# An antibody Fv against a DUF433 protein

The starting design is an antibody Fv set against a helical, largely acidic face of a DUF433 domain-containing protein from Terriglobia.

Target: MASLDWSQCPAVESISGKVSGAWVFRDTRMPVSIVFENLEAGLTVEEVMEEFDVTRDQLNAVLEFVAHSLEAPPPVSTLTGSSPSADARSL

Starting design: VH: EVQLLESGGGLVQPGGSLRLSCAASGFTFRYAVMAWVRQAPGKGLEWVSRILLKGKIIHYADSVKGRFTISRDNSKNTLYLQMNSLRAEDTAVYYCAGTELPMEDPDTGQETGQTFHWGQGTLVTVSS VL: DIQMTQSPSSLSASVGDRVTITCRASQSISSYLAWYQQKPGKAPKLLIYKASTLHTGVPSRFSGSGSGTEFSLTISGLQPDDFATYYCQQYSSSPYTFGQGTKVEIK

Structure prediction before any mutation:
Amino acid sequence: MASLDWSQCPAVESISGKVSGAWVFRDTRMPVSIVFENLEAGLTVEEVMEEFDVTRDQLNAVLEFVAHSLEAPPPVSTLTGSSPSADARSL
Amino acid sequence: EVQLLESGGGLVQPGGSLRLSCAASGFTFRYAVMAWVRQAPGKGLEWVSRILLKGKIIHYADSVKGRFTISRDNSKNTLYLQMNSLRAEDTAVYYCAGTELPMEDPDTGQETGQTFHWGQGTLVTVSS
Amino acid sequence: DIQMTQSPSSLSASVGDRVTITCRASQSISSYLAWYQQKPGKAPKLLIYKASTLHTGVPSRFSGSGSGTEFSLTISGLQPDDFATYYCQQYSSSPYTFGQGTKVEIK
Repeated sequence: MASLDWSQCPAVESISGKVSGAWVFRDTRMPVSIVFENLEAGLTVEEVMEEFDVTRDQLNAVLEFVAHSLEAPPPVSTLTGSSPSADARSL
Repeated sequence: EVQLLESGGGLVQPGGSLRLSCAASGFTFRYAVMAWVRQAPGKGLEWVSRILLKGKIIHYADSVKGRFTISRDNSKNTLYLQMNSLRAEDTAVYYCAGTELPMEDPDTGQETGQTFHWGQGTLVTVSS
Repeated sequence: DIQMTQSPSSLSASVGDRVTITCRASQSISSYLAWYQQKPGKAPKLLIYKASTLHTGVPSRFSGSGSGTEFSLTISGLQPDDFATYYCQQYSSSPYTFGQGTKVEIK
């Protein structure tokens, strides 16, 4: 799977020994992936912010980074696979 | 083994109250969205209420708003439904249901199971 | 409130048949739709969520499709264990309403 270079996103960090080195919002232990998975699962932005203690500025910074990364054409290589998502809102 | 065990159902007169409990085990309760769904005898499923992880975000069906209160105690792995001002149309089997959100324990790195589970239900009968 | 209408209300089928149940929403719910199976005296079981994603452990003969307002559940090669009542549920907006159910019976 081709991935973004998250080291270029100022709002996130990866630190050895912190959440197993996952990309988290800077100065937190909250994985960015968990936030995206729960938005995809159908939680609203407001629900994610409250349940995961994520600020609007943190979310906007990550969204802006992703949006900017999509302004250039993809590399010629084929993208493969993605993480499964769970949909907890069905209840 | 995941278990959701409802209790507190019974026979009550109109205008009465009951408190339902749902004891949860076998999954990480604090990472689950919890809900109550009911089914009147011989009828279909009716969504009643949901409550998110911290117990702060709560939604109700219009038919129960103002009369029912959902709550959770994450230290006891228990979901509650306080039912007041009961009516005959509230007669149903009440199911506790839950689904884990994707989460990772920040201390151990262990991920939640992505589980969707229902209890076996507890019968509430409202009749005079 | 979003109304969910299932069709048919009941059907009779034989083992091995292909069965399709439809669910229509009164307004767009994107892909926020789940399918449940329920047998008499038992709690419902989740089969499919997000319109087309099979829940873990659900046999591949079950499939879901659709988005917006029209959805379907298909059982390819009906088995004896599949005779049950099926419900759709939208979870796009509260209240998270169910369809009225479709009973699948042995012919």

HC and LC mark the binder's heavy and light chains, and unprefixed residues belong to the target. Numbering is sequential along each chain.

CDR-H2 meets the target's Glu47, Glu50, Glu51 and Asp53 with basic and aliphatic side chains. CDR-H3 reaches across Arg29, Glu37, Asn38, Leu43 and Phe52, while the light chain touches Glu40, Gly42 and the C-terminal tail. All structures and outcomes here are computed predictions, untested by experiment.

## The acidic patch and the tail

HC Leu52 rests against Glu47 and Glu51. LC Tyr49 grazes Asp87, while LC Tyr91 hydrogen-bonds to it and contacts Arg89 and Ser90. What happens to target engagement on changing HC leucine 52 to phenylalanine, LC tyrosine 49 to leucine and LC tyrosine 91 to histidine?

Result: Probably weaker engagement, so the starting design remains the running best. The mutant cannot be placed reliably, and no single substitution can be blamed.

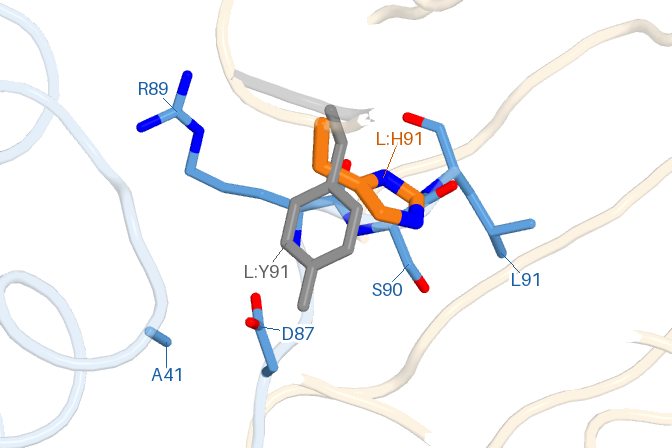
LC tyrosine 91 to histidine, with the old side chain gray, the new one orange and target residues, including Asp87, Arg89 and Ser90, blue. Each close-up shows one of several predicted models, with close polar atoms joined by dashes; a bond that most other predictions lack is treated as absent in the text.

HC Lys56 forms a salt bridge with Glu50, HC Thr99 brushes Asp87 and Leu91, and LC Tyr96 leans on Leu91. Does changing HC lysine 56 to glutamine, HC threonine 99 to valine and LC tyrosine 96 to glutamate sacrifice binding strength?

Result: Yes, predicted strength falls. The pose is uncertain, though glutamine's inability to keep the salt bridge may contribute.

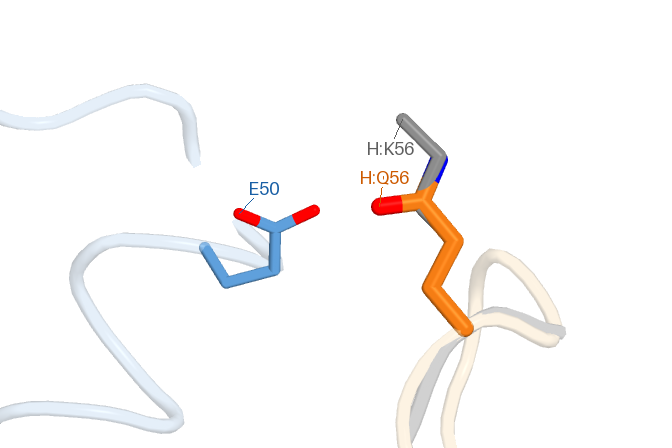
HC lysine 56 to glutamine, beside Glu50.

Would changing only HC leucine 52 to threonine, where it meets Glu47 and Glu51, make the binder better?

Result: Probably not; it looks far worse. No dependable pose emerges. Threonine may be too short and polar to cover the glutamates' methylene groups as leucine does.

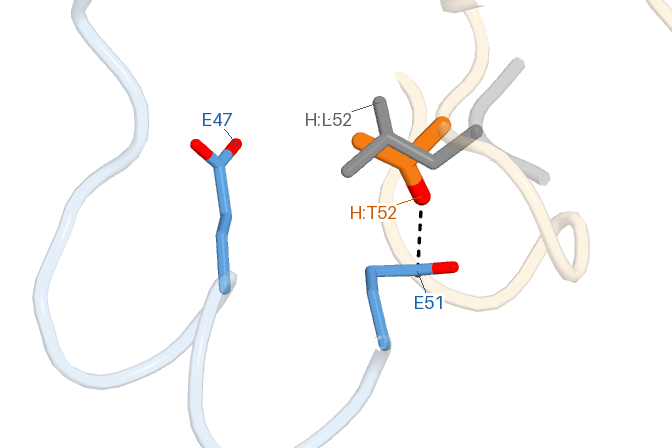
HC leucine 52 to threonine, beside Glu47 and Glu51.

HC Asp107 skims Arg29, and LC Ser92 skims Arg89. What is the consequence for engagement of HC aspartate 107 to glutamine with LC serine 92 to tryptophan?

Result: Probably weaker engagement. Lost charge attraction or added bulk could be responsible, but there is no trustworthy structure to decide.

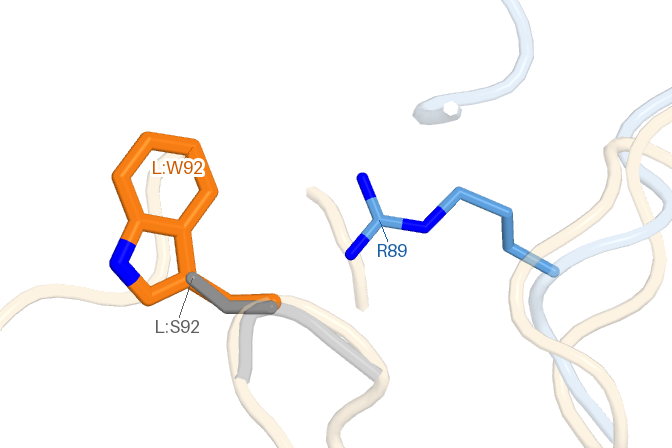
LC serine 92 to tryptophan, near Arg89.

HC Leu52 lies on Glu47 and Glu51, and the backbone of HC Leu53 hydrogen-bonds to Glu51. Does HC leucine 52 to arginine with HC leucine 53 to threonine sacrifice binding strength?

Result: Yes, strength is expected to drop. The new contacts are unresolved, but adding positive charge near acidic residues appears to be no guarantee of improvement.

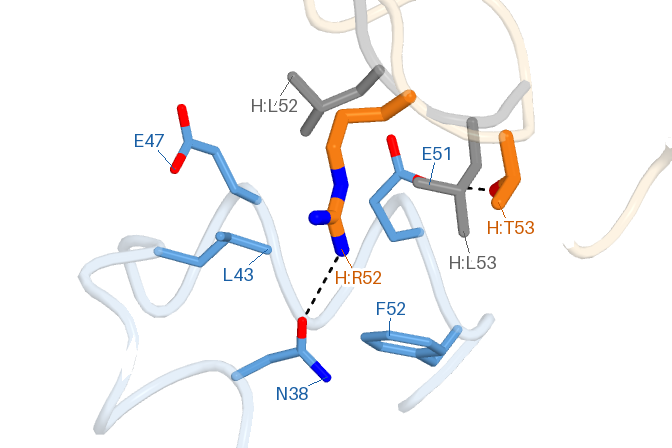
HC leucine 52 to arginine and leucine 53 to threonine, near Glu47, Glu51 and Phe52.

## Around CDR-H3 and the light-chain edge

LC Tyr32 sits against Gly42. Would LC tyrosine 32 to phenylalanine make the binder better?

Result: Probably, yes, and this mutant becomes the running best. The ring now contacts Ala41 as well as Gly42. Without its hydroxyl, it may settle more easily against these small residues.

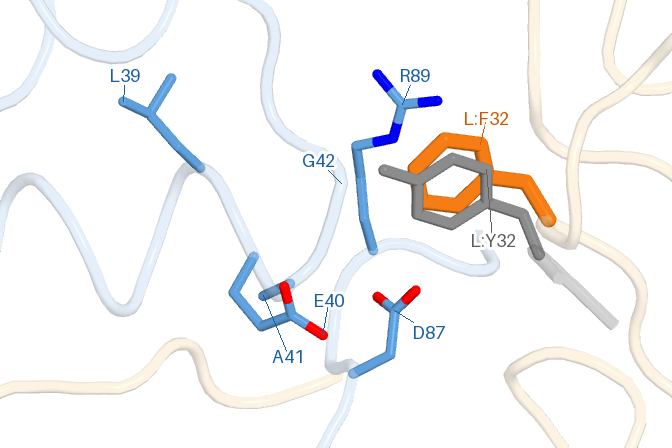
LC tyrosine 32 to phenylalanine, near Glu40, Ala41 and Gly42.

HC Gly98 makes no lasting contact with the target. How does HC glycine 98 to serine affect engagement?

Result: Probably weaker engagement. Serine makes no lasting contact either, so the contacts do not explain the loss.

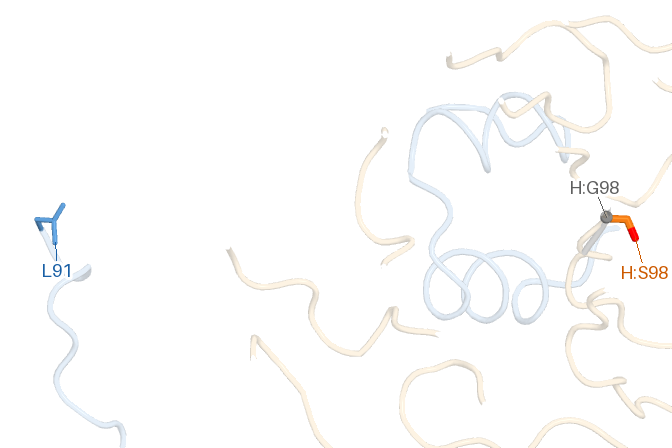
HC glycine 98 to serine, with Leu91.

HC Glu100 also lacks a regular partner on the target. Does HC glutamate 100 to aspartate sacrifice binding strength?

Result: Yes, predicted strength falls sharply, and the binder's placement becomes uncertain. Since the charge is unchanged, side-chain length may matter for the shape of CDR-H3.

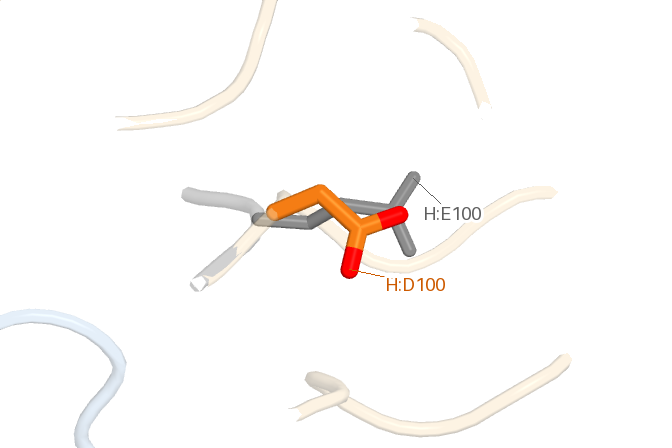
HC glutamate 100 to aspartate, with no target residue close enough to draw.

HC Glu111 lies near the similarly charged Glu37, and LC Tyr49 now has no consistent target contact. Would HC glutamate 111 to isoleucine with LC tyrosine 49 to phenylalanine make the binder better?

Result: Probably, yes; both substitutions join the running best. HC Ile111 packs against Glu37, HC Glu104 gains contact with Pro31, and LC Phe49 finds no steady partner. Relief of charge repulsion is a plausible reason, though neither substitution is tested alone.

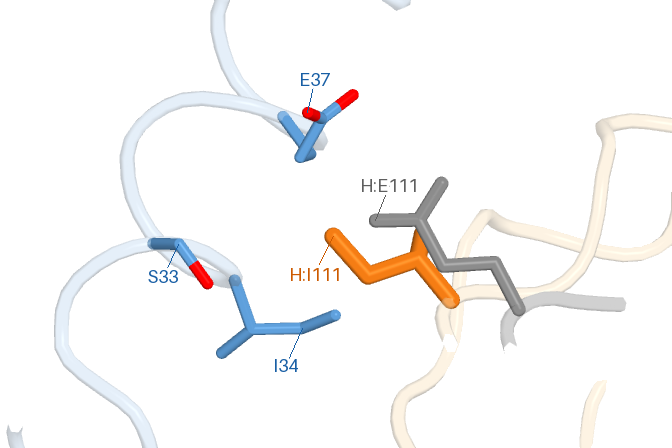
HC glutamate 111 to isoleucine, near Ser33, Ile34 and Glu37.

HC Pro102 nestles against Glu37, Asn38 and Ala41, with a backbone hydrogen bond to Asn38. What does HC proline 102 to glycine do to engagement?

Result: Probably much weaker engagement. Glycine only grazes Ile34, and the binder shifts. HC Lys54 loses its Glu50 salt bridge and Glu51 packing, and HC Leu101 leaves Leu43, although HC Glu104 gains a salt bridge to Arg29 and LC Phe32 reaches Glu40. Proline likely supplies both packing and rigidity.

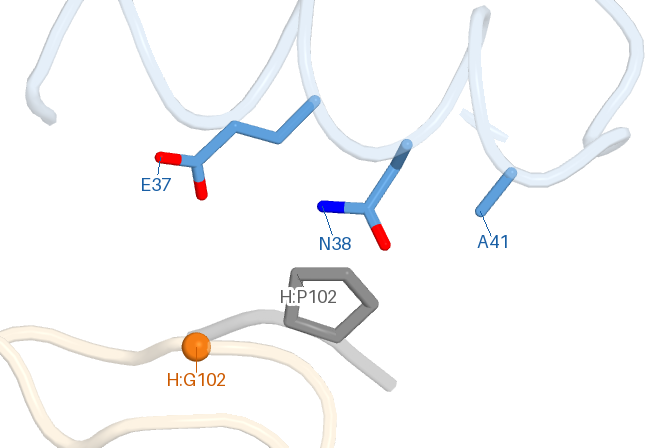
HC proline 102 to glycine, near Glu37, Asn38 and Ala41.

HC Ile111 rests on Glu37. Does HC isoleucine 111 to histidine sacrifice binding strength?

Result: No, predicted strength is roughly preserved, and the running best keeps isoleucine. Histidine retains the packing and adds a hydrogen bond to Glu37, whose benefit may be offset by the cost of shedding water.

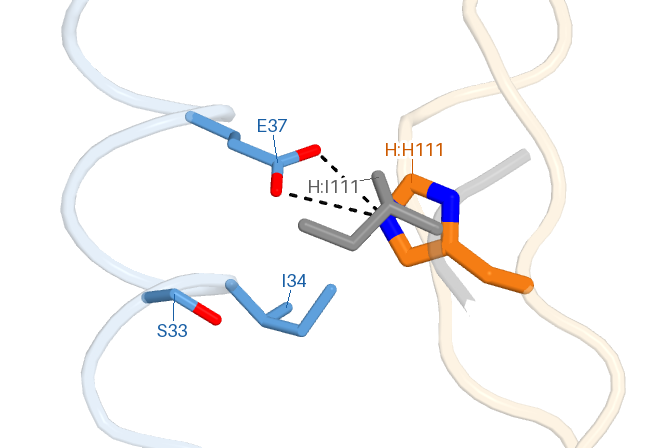
HC isoleucine 111 to histidine, near Ser33, Ile34 and Glu37.

## The helical face and its neighboring loops

HC Leu53 touches Glu51 and bonds to it through the backbone, HC Ile57 contacts Glu47 and Glu50, and LC Phe32 covers Gly42. Would HC leucine 53 to methionine, HC isoleucine 57 to valine and LC phenylalanine 32 to tyrosine make the binder better?

Result: Probably not; it looks far worse. HC Met53 adds contact with Phe52, HC Val57 loses Glu50, and LC Tyr32 trades Gly42 for Ala41 and a hydrogen bond to the Glu40 backbone. The pose moves, and HC Lys54 loses its Glu50 salt bridge. The losses around Glu50 may outweigh the gains.

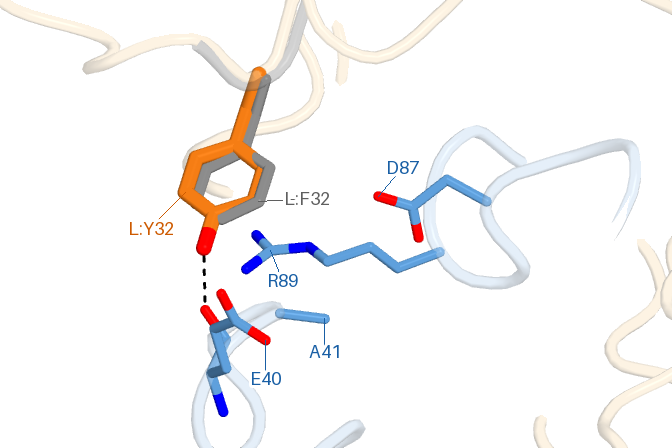
LC phenylalanine 32 to tyrosine, near Glu40 and Ala41.

HC Leu52 contacts Glu47 and Glu51, HC Glu104 lies on Pro31, and HC Gly109 brushes Val19 and Ser20. Does changing HC leucine 52 to lysine, HC glutamate 104 to aspartate and HC glycine 109 to alanine sacrifice binding strength?

Result: Yes, a large loss is predicted, with no reliable pose. Removing HC Leu52 is a reasonable suspect, given the earlier threonine mutant, but the other substitutions may contribute.

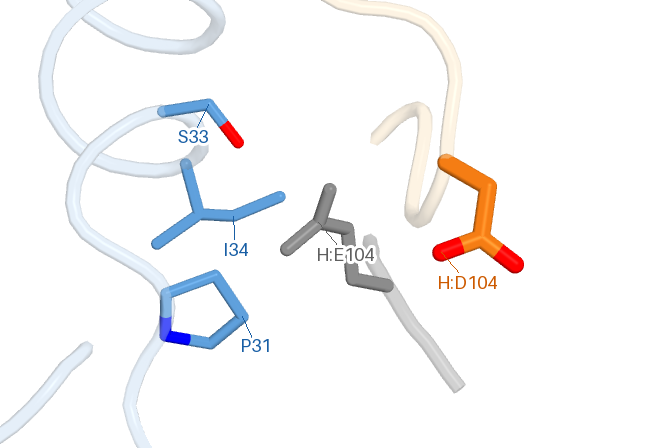
HC glutamate 104 to aspartate, near Pro31, Ser33 and Ile34.

HC Arg50 forms a salt bridge with Glu47, and HC Leu101 touches Leu43. Would HC arginine 50 to glutamine with HC leucine 101 to phenylalanine sacrifice binding strength?

Result: Yes, modelled strength drops steeply. HC Phe101 keeps Leu43 and adds Ala41, but HC Gln50 has no stable contact, and HC Lys54 loses its bridge to Glu50. Extra packing seems a poor exchange for these charge pairs.

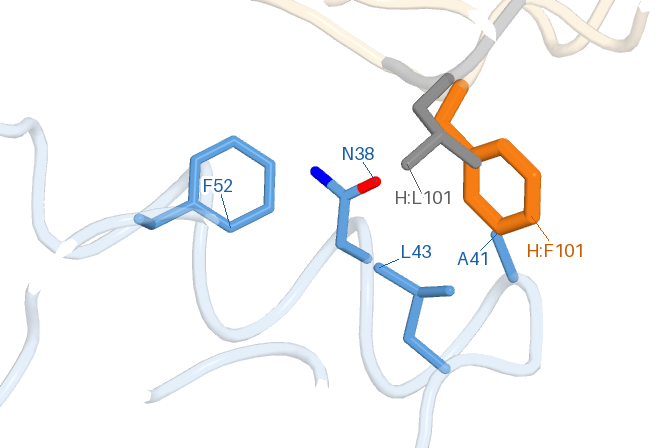
HC leucine 101 to phenylalanine, among Asn38, Ala41, Leu43 and Phe52.

Would HC proline 102 to tyrosine, at the contact with Glu37, Asn38 and Ala41, make the binder better?

Result: Probably not; it looks worse. Tyrosine keeps those contacts and the backbone bond to Asn38, but the binder shifts, parting HC Glu104 from Pro31 and HC Ile111 from Glu37. The larger ring seems to replace proline's packing without preserving the loop's fit.

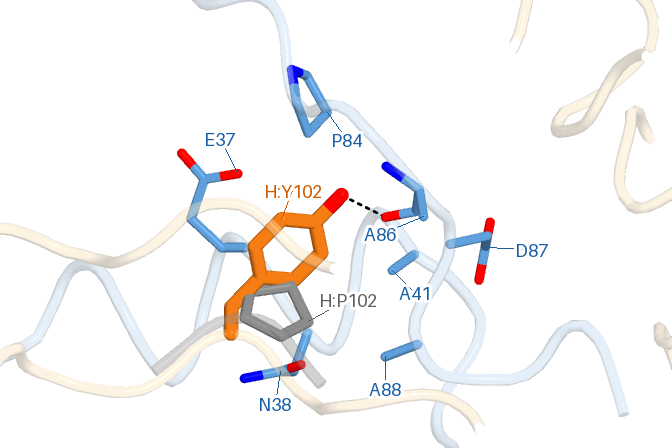
HC proline 102 to tyrosine, near Glu37, Asn38, Ala41 and the target's tail.

HC Leu52 still sits against Glu47 and Glu51. What is the consequence of HC leucine 52 to tyrosine for engagement?

Result: Probably much weaker engagement. Tyrosine touches both glutamates and hydrogen-bonds to Glu47, and HC Ile57 gains Glu51. In the altered pose, however, HC Arg50 loses its Glu47 salt bridge and HC Pro102 leaves Ala41. The ring may be too bulky for this site.

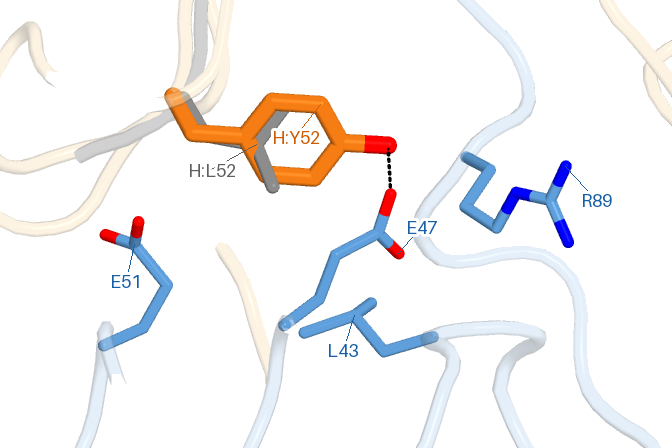
HC leucine 52 to tyrosine, near Leu43, Glu47 and Glu51.

HC Pro106 lightly touches Arg29, HC Ile111 contacts Glu37, and HC Leu52 covers Glu47 and Glu51. Does changing HC leucine 52 to lysine, HC proline 106 to glutamine and HC isoleucine 111 to threonine sacrifice binding strength?

Result: Yes, predicted strength is far lower. No clear pose is available to explain why, though the loss fits every other mutant lacking HC Leu52.

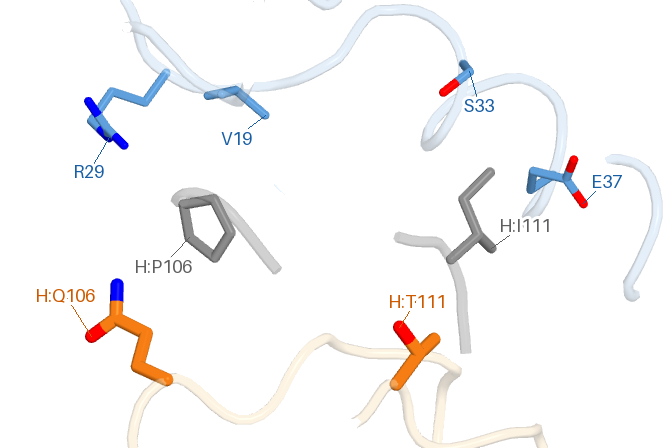
HC isoleucine 111 to threonine and proline 106 to glutamine, near Val19, Arg29, Ser33 and Glu37.

HC Glu104 rests on Pro31, HC Gly109 skims Val19 and Ser20, and HC Gly113 has no persistent contact. Would HC glutamate 104 to leucine, HC glycine 109 to tyrosine and HC glycine 113 to lysine make the binder better?

Result: Probably, yes; all three enter the running best. HC Leu104 contacts Val19 and Pro31, HC Tyr109 lies against Val19 and Ser20, and HC Lys113 has no steady partner. Broader nonpolar coverage of these target loops may explain the gain, though the credit cannot be divided.

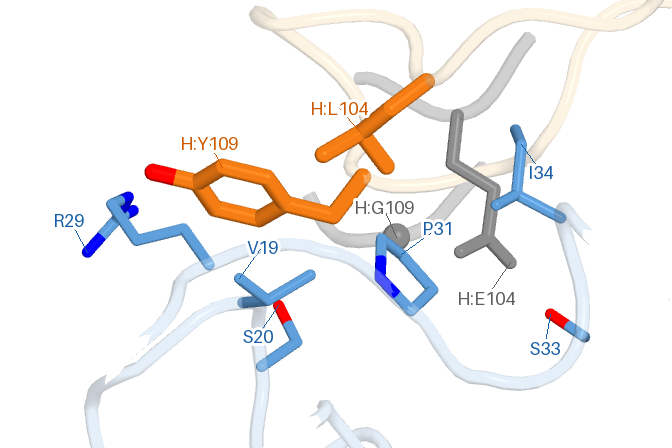
HC glutamate 104 to leucine and glycine 109 to tyrosine, near Val19, Ser20 and Pro31.

## What this target wants

That mutant is the overall best, predicted to be far better than the start and to have a confidently modelled interface. It carries LC Phe32 and LC Phe49 with HC Leu104, HC Tyr109, HC Ile111 and HC Lys113.

Final design: VH: EVQLLESGGGLVQPGGSLRLSCAASGFTFRYAVMAWVRQAPGKGLEWVSRILLKGKIIHYADSVKGRFTISRDNSKNTLYLQMNSLRAEDTAVYYCAGTELPMLDPDTYQITKQTFHWGQGTLVTVSS VL: DIQMTQSPSSLSASVGDRVTITCRASQSISSFLAWYQQKPGKAPKLLIFKASTLHTGVPSRFSGSGSGTEFSLTISGLQPDDFATYYCQQYSSSPYTFGQGTKVEIK

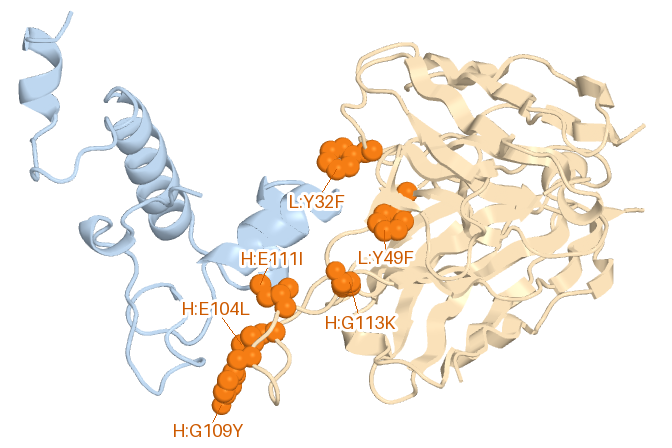
The final complex, with the target pale blue, the binder pale orange and side chains that differ from the start as orange spheres.

The predictions favor well-placed positive charges facing the acidic residues: HC Arg50 at Glu47, HC Lys54 at Glu50 and Asp53, HC Lys56 at Glu50, and LC Lys50 at Glu40. Beside them, a medium-sized aliphatic side chain, HC Leu52, appears to suit Glu47 and Glu51.

In CDR-H3, they favor compact, rigid HC Pro102 against Asn38, with nonpolar HC Leu101 and HC Met103 over the Leu43 and Phe52 patch. Isoleucine or histidine serves at HC position 111, facing Glu37. HC Leu104 and HC Tyr109 extend the packing to Val19, though their support comes from a combined mutant. At LC position 32, phenylalanine is preferred to tyrosine.

The predictions argue against replacing HC Leu52 or HC Pro102, and against trading salt bridges for extra packing or hydrogen bonds. They also favor keeping HC Gly98 and HC Glu100, which seem to matter even without steady contact with the target.